Which mutations help a minibinder against a plant PPR protein?

The target is a pentatricopeptide repeat-containing protein from Ranunculales, possibly only one domain of it.

Target sequence: MLHDDVTFIGVLSACSYTGRVEDGMNFFESMRSKYSVEPTAEHYACVVDLLGRAGLVQKALIMIEKMPIQADAVIWGTLLGKCKMHMNMEVAEVAAKKLVQLEPQNAGHNILLSNIYAWKRR

Starting binder, 82 residues: LSAFEKEQKEVVKEVKSKPTLSKDEVDDALIELASQASSYIRRLKSSSSLSSSDFLYLSDKVNEIFVDSVSKVLDYADELNS

Here is the predicted structure of the unmutated complex.
Amino acid sequence: MLHDDVTFIGVLSACSYTGRVEDGMNFFESMRSKYSVEPTAEHYACVVDLLGRAGLVQKALIMIEKMPIQADAVIWGTLLGKCKMHMNMEVAEVAAKKLVQLEPQNAGHNILLSNIYAWKRR
Amino acid sequence: LSAFEKEQKEVVKEVKSKPTLSKDEVDDALIELASQASSYIRRLKSSSSLSSSDFLYLSDKVNEIFVDSVSKVLDYADELNS
């Protein structure tokens, strides 16, 4: 009986650190189809990180919008960080707006959104 | 730690002994590598003689070895498909 959520997180993280996007995505698909493991928010956060490290931030956004669970601040924050790393301010704006909606009392999110708007005017 | 590293190397060696690899074989190897790492970390956590700094050092080394092992398996699979 091989249902070890920590094991799958480990493999996905290793793929992310090594930049092996296709291998990581293939393994993620196997999680559900072959091993019948339902992805958690932690697994989706790993996939967002995986895609984001490769600069595929639009693909990561599409996955977040299609996934069967509600994205939390961890997932949106991960996407935002990768957008900033790859200078994709359009997807960064989307992620920052979601963070403001999820955590309206966090002034840091509003500062980030303002910085994104300033970057877009340049 | 050296026993863990040897276990990791044995999985990589077994993978590299095969002239072809199916997707299932690659997945199984990755799961075995991750399972070994998870089990070793669990044993370290249960040790009452380890300081927090010793635990962090050993955990970091386990992760380093594990990531390297994953890379070797995936690199070999890529060679077979090239």
């Amino acid at each position: 009986m091989l249902h070890d959520d920590v094991t799958f997180i480990g493999v996905l993280s290793a793929c992310s650190y090594t930049g092996r996007v296709e291998d990581g995505m293939n393994f993620f698909e196997s999680m559900r189809s072959k091993y019948s493991v339902e992805p958690t928010a932690e697994h989706y956060a790993c996939v967002v990180d995986l895609l984001g490290r490769a600069g595929l931030v639009q693909k990561a956004l599409i996955m977040i919008e299609k996934m069967p669970i509600q994205a939390d601040a961890v997932i949106w924050g991960t996407l935002l960080g990768k957008c900033k790393m790859h200078m994709n301010m359009e997807v960064a704006e989307v992620a920052a707006k979601k963070l403001v909606q999820l955590e309206p009392q966090n002034a840091g999110h509003n500062i980030l959104l303002s910085n994104i708007y300033a970057w877009k005017r340049r | 730690l050296s026993a863990f590293e040897k276990e990791q190397k044995e999985v990589v060696k077994e993978v590299k002994s095969k002239p072809t690899l199916s997707k299932d074989e690659v997945d199984d190897a990755l799961i075995e590598l991750a399972s070994q790492a998870s089990s070793y970390i669990r044993r370290l956590k249960s040790s009452s003689s380890l300081s927090s700094s010793d635990f962090l050092y050993l955990s970091d080394k386990v992760n380093e070895i594990f990531v390297d092992s994953v890379s070797k398996v995936l690199d070999y699979a890529d060679e077979l498909n090239s």

Every structure and every outcome below comes from a structure prediction model; nobody has measured binding in an assay.

1. The first round makes two mutations in binder helix 3: S to N at position 71 and L to K at position 74. S71 only grazes target T18, while L74 lies against target R20 and D23. The double mutant is predicted to bind more weakly, so the starting design remains the current lead. The model no longer places the binder reliably, which leaves no new contacts to read. One plausible reason is that a charged lysine can't replace the greasy contact leucine makes, but with two mutations together the blame can't be assigned.

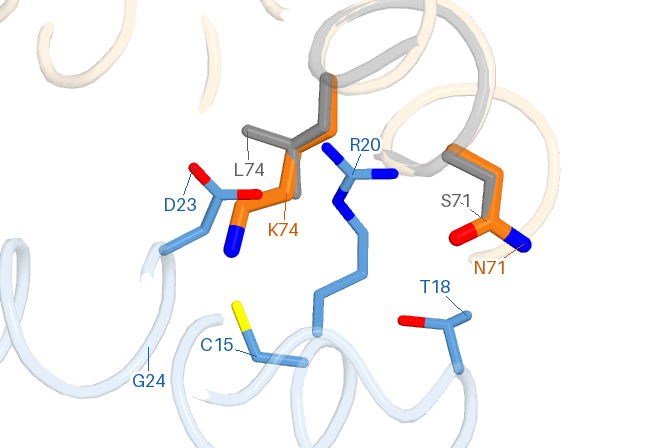
Close-up of S71N and L74K laid onto the earlier design's pose, with the old side chains gray, the new ones orange and target residues C15, T18, R20, D23 and G24 blue. Dashes in these pictures mark polar contacts in a single prediction; the text follows the consensus of the predictions, so the two can differ.

2. Next is I to V at position 31, in binder helix 2. The isoleucine sits among target T7, F8, F27 and Y35, a largely greasy and aromatic patch. This mutation is predicted to bind more tightly, and V31 is carried forward. Valine keeps its contact with F8, F27 and Y35 and gives up only T7. It is still greasy but slightly smaller, which probably suits the space better.

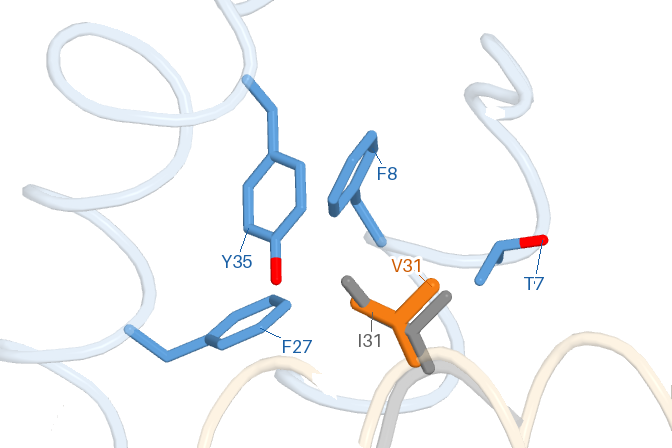
Close-up of I31V, with target residues T7, F8, F27 and Y35 drawn.

3. One turn further along helix 2, this round tries A to G at position 34. The alanine's methyl group rests against target T7. Again the design is predicted to bind more tightly, and G34 joins V31 in the current lead. G34 itself has only slight contact with target T7 and V11, but its neighbors gain: binder S38 now meets target V6 and hydrogen-bonds to T7, and binder F66 reaches target V11. Losing a side chain here likely lets the surrounding residues settle closer to the target.

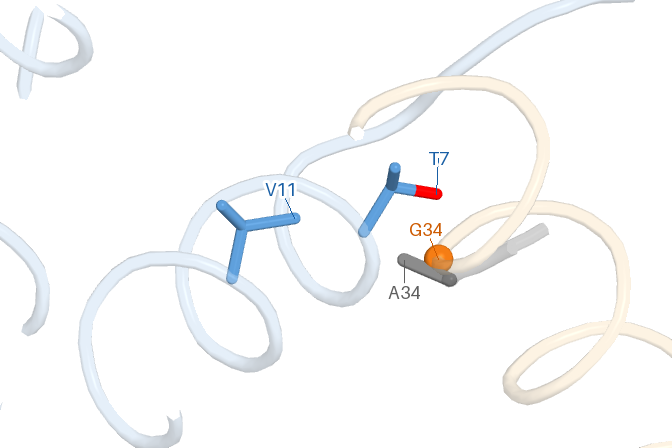
Close-up of A34G, with target residues T7 and V11 drawn.

4. The same position now goes from G to H. In the current lead, G34 lies beside target T7 and V11 with very little contact. Histidine is predicted to bind much more weakly, and G34 stays. The model loses any dependable placement of the binder, so there are no new contacts to describe. A bulky ring where glycine sits is probably too large for the space.

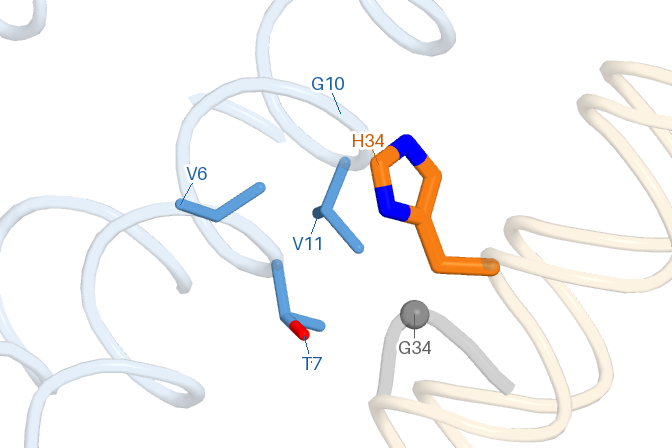
Close-up of G34H, with target residues V6, T7, G10 and V11 drawn.

5. Here L becomes G at position 30 in helix 2, where the leucine covers target V11 and F27. The mutant is predicted to bind more weakly, so L30 stays. Glycine keeps only a trace of contact with those two residues. Binder V31 also loses target F27, and S38 loses target V6. The likely cause is the missing side chain, which leaves the greasy surface of V11 and F27 poorly covered.

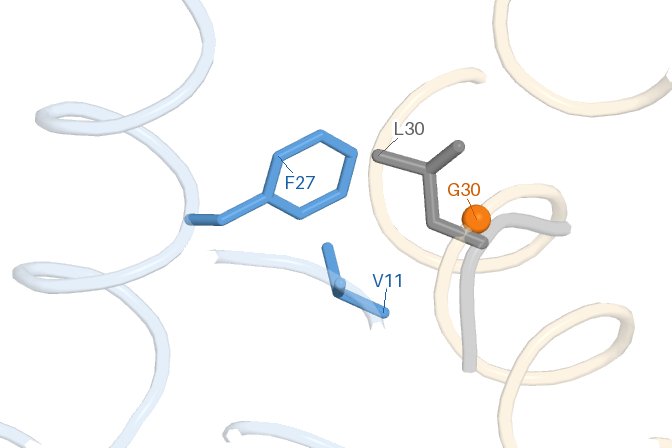
Close-up of L30G, with target residues V11 and F27 drawn.

6. At position 27, also in helix 2, the mutation is D to N. D27 hydrogen-bonds to target S30, lies against target Y35, and makes a second hydrogen bond to Y35 through its own backbone. The swap is predicted to bind about as tightly as before, and D27 is kept. N27 retains the backbone bond and the Y35 contact and adds target F27, while the bond to S30 disappears. Binder K23 also loses its bond to S30, and S38 its contact with V6. Asparagine is similar in size and still polar, which may be why so little changes overall.

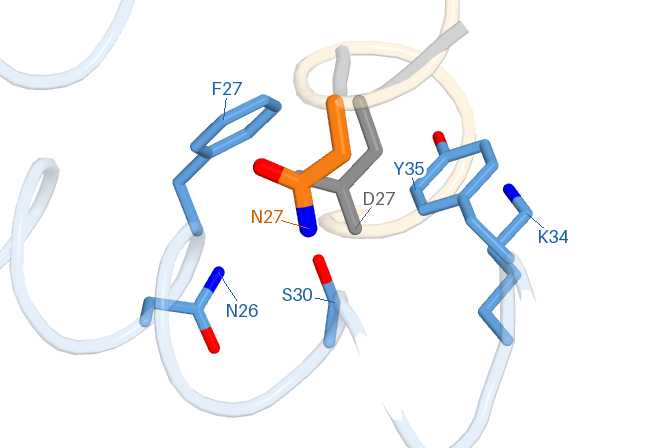
Close-up of D27N, with target residues N26, F27, S30, K34 and Y35 drawn.

7. Position 74 returns, this time alone, as L to D. The leucine still lies against target R20 and D23. Aspartate is predicted to bind much more weakly, and L74 stays. Once more the model gives no pose worth interpreting. Aspartate could in principle attract R20, but it would also sit near the like-charged D23, and it lacks leucine's greasy bulk. That last shortfall is shared with the lysine of round 1.

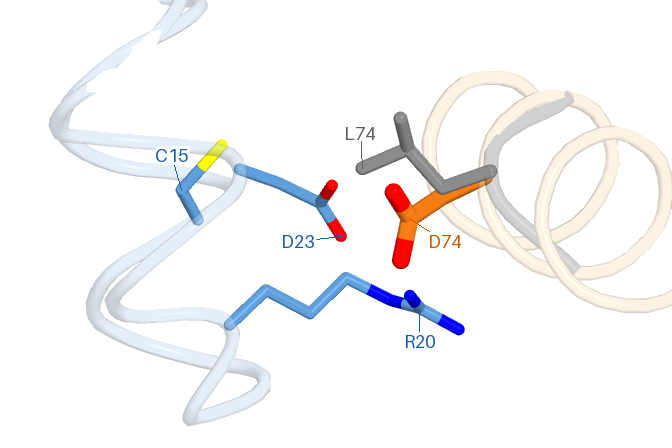
Close-up of L74D laid onto the earlier design's pose, with target residues C15, R20 and D23 drawn.

8. In helix 3, F becomes L at position 66. The phenylalanine spreads over target G10, V11 and A14. The leucine version is predicted to bind more tightly, and L66 enters the current lead. Oddly, L66 itself touches less, keeping only G10. Elsewhere, binder S35 gains a hydrogen bond to target T7, while S38 trades its bond to T7 for one to target D4. A smaller greasy side chain may ease the fit between the helices and the target, though the contacts alone don't prove it.

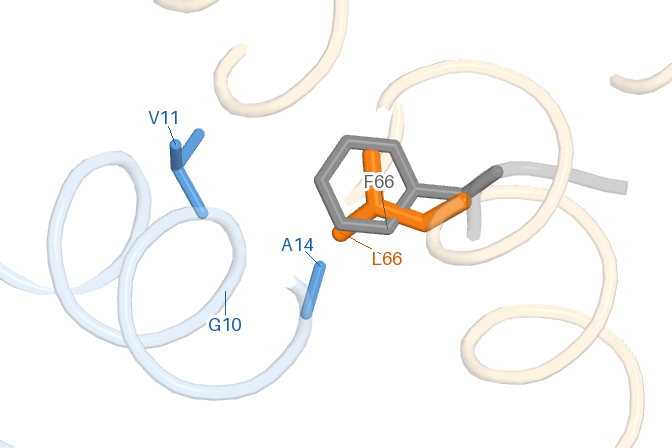
Close-up of F66L, with target residues G10, V11 and A14 drawn.

9. This round pairs L to W at position 30 with D to Q at position 78. L30 covers target V11 and F27; D78, in helix 3, forms a salt bridge with target R20 while sitting close to the like-charged D23. The pair is predicted to bind much more weakly, and both original residues stay. No reliable pose comes out. Tryptophan may be too bulky, and glutamine can't form the salt bridge, but this round can't separate the two effects.

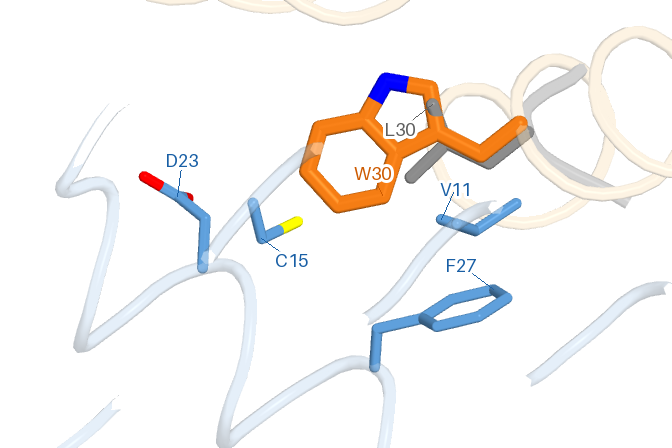
Close-up of L30W, with target residues V11, C15, D23 and F27 drawn.

10. Now D becomes R at position 75 in helix 3, where the aspartate forms a salt bridge with target R20. Predicted binding is essentially unchanged, and D75 is retained. R75 is left with slight contact to R20, and binder V31 loses target M1. Putting two positive charges near each other looks unfavorable on paper. Perhaps the loss is softened because D78 also pairs with R20 in the current lead.

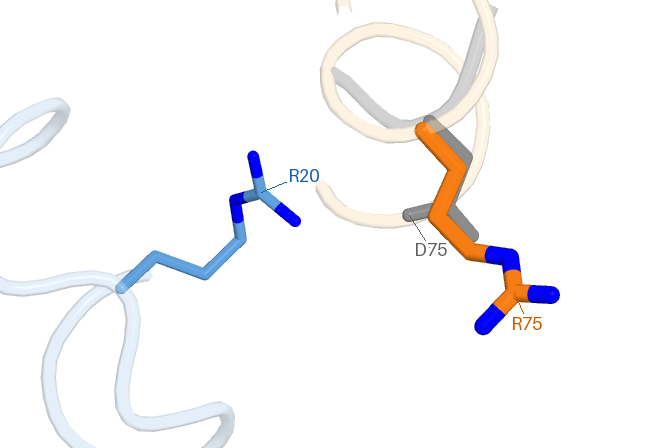
Close-up of D75R, with target residue R20 drawn.

11. Two mutations arrive together: L to P at position 1, in a loop with no lasting target contact, and V to T at position 67, where the helix 3 valine touches target A14. Together they are predicted to bind more tightly, and both P1 and T67 are carried forward. P1 still touches nothing on the target, and T67 still meets A14. Threonine is close to valine in size, so keeping that contact is unsurprising, but the contacts don't explain the gain or show which mutation supplies it.

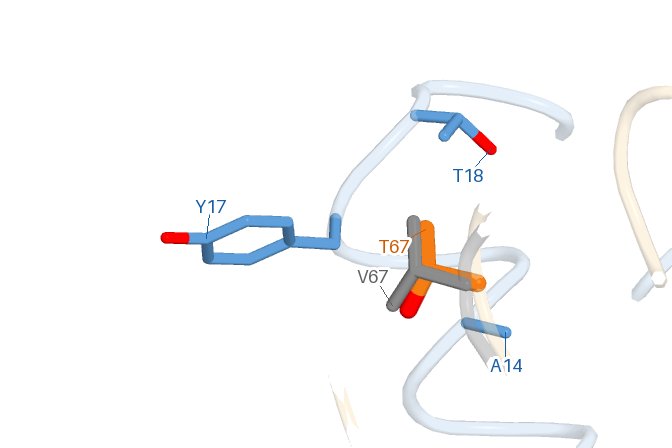
Close-up of V67T, with target residues A14, Y17 and T18 drawn.

12. K to N at position 16 changes a helix 1 residue that has no steady contact with the target. As far as the model can tell, binding is neither tighter nor weaker, and K16 stays. N16 doesn't reach the target either. The only shift is around target M1, which binder S35 now touches and V31 no longer does. A position this remote probably has little direct say in binding.

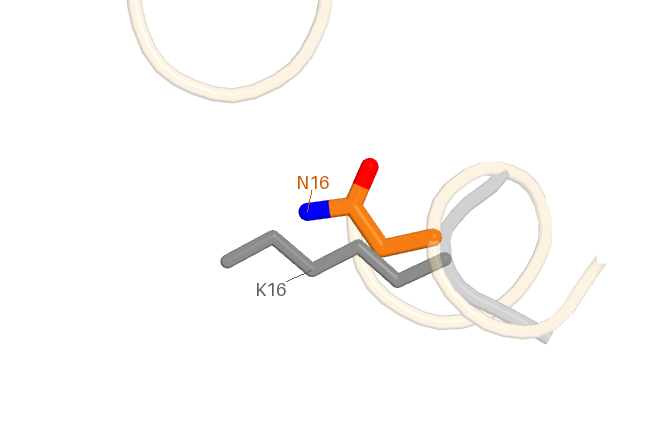
Close-up of K16N, where no target residue is close enough to be drawn.

13. At position 32 in helix 2, E becomes G. The glutamate rests against target M1. This one is predicted to bind about equally well, so E32 is kept. G32 has only faint contact with M1. The glutamate's contact seems to contribute little, perhaps because a charged side chain gains little from a greasy methionine.

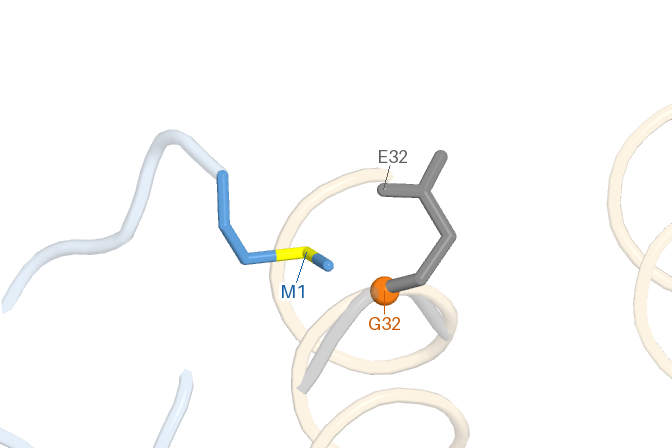
Close-up of E32G, with target residue M1 drawn.

14. Position 34 is tested again, from G to A, in a lead that now also carries L66, P1 and T67. G34 has slight contact with target T7 and V11. Alanine is predicted to bind more weakly, and G34 stays. A34 gains a firmer contact with T7, yet V31 loses target F8, S35 loses its hydrogen bond to T7, and S38 loses target V6. Even one methyl group probably costs more in the surroundings than it earns directly.

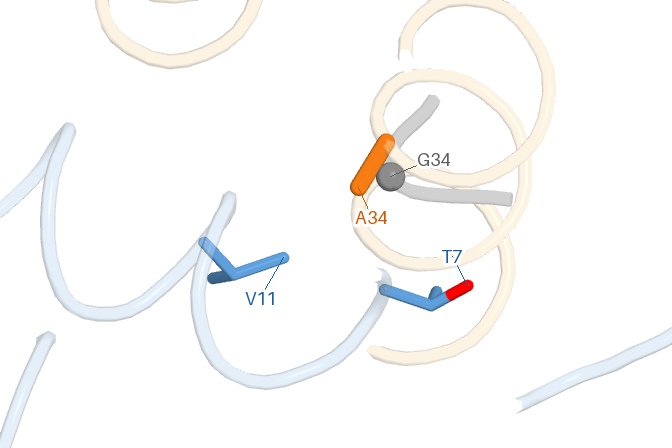
Close-up of G34A, with target residues T7 and V11 drawn.

15. K to P at position 23 alters a residue near the start of helix 2. In the current lead, K23 only brushes target N26 and S30. The mutant is predicted to bind with no real difference, and K23 is retained. P23 has no steady target contact, D27 loses its hydrogen bond to S30, and S35 picks up M1. Proline is often tolerated in a helix's first turn, which may explain why so little is lost.

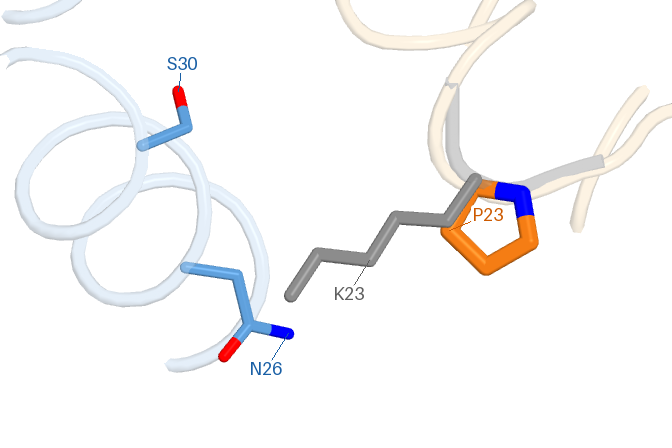
Close-up of K23P, with target residues N26 and S30 drawn.

16. The pair here is L to S at position 30 and E to R at position 32. L30 covers target V11 and F27, and E32 touches target M1. Predicted binding stays level, so neither mutation is adopted. S30 keeps F27 but loses V11, and R32 has no steady contact. D27 gains F27 and a salt bridge with target K34 but loses S30; L74 gains F27; D24 loses its backbone hydrogen bond to K34 and its packing there. These gains may offset the losses, though the two mutations can't be judged separately.

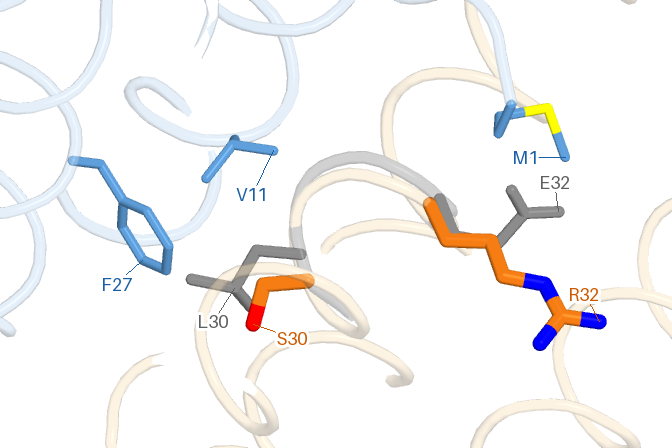
Close-up of L30S and E32R, with target residues M1, V11 and F27 drawn.

The best design overall is the lead from round 11, carrying L1P, I31V, A34G, F66L and V67T. It is predicted to bind far more tightly than the start.

Final binder: PSAFEKEQKEVVKEVKSKPTLSKDEVDDALVELGSQASSYIRRLKSSSSLSSSDFLYLSDKVNEILTDSVSKVLDYADELNS

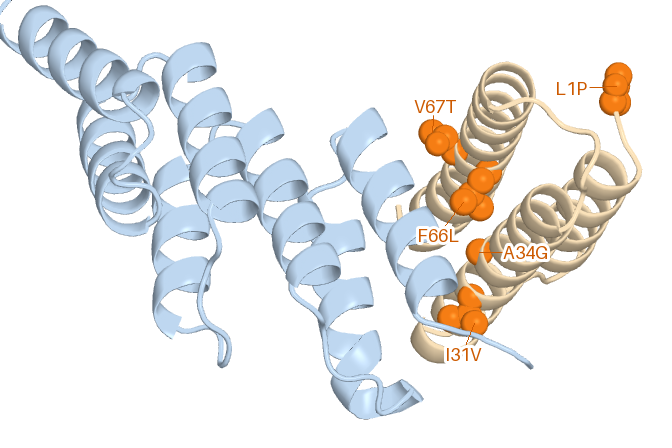
The whole final complex, with the target pale blue, the binder pale orange and the side chains that differ from the start shown as orange spheres.

What does this target want from a binder? The predictions favor a closely fitted helix 2. Position 31 does well with a compact greasy residue, valine over isoleucine, against target F8, F27 and Y35. Position 34 wants glycine: alanine is predicted to be worse and histidine much worse. At position 30, leucine covers V11 and F27 and glycine is a poor substitute; serine holds level only alongside E32R, and tryptophan was tried only with D78Q.

On helix 3, keep leucine at 74 and avoid charge there, since aspartate alone fails badly in the model and lysine does poorly alongside S71N. Leucine is favored over phenylalanine at 66. Threonine at 67 is acceptable, but its benefit is tangled with L1P.

Acids suit the positive spots: D24 and D28 face target K34, and D75 and D78 face R20. Those at 24 and 28 were never mutated, and D75 tolerates arginine, so treat that as a sensible pattern rather than a strict rule. Positions 16, 23, 27 and 32 each accept the single change tried, which makes them reasonable places to vary when other properties need tuning.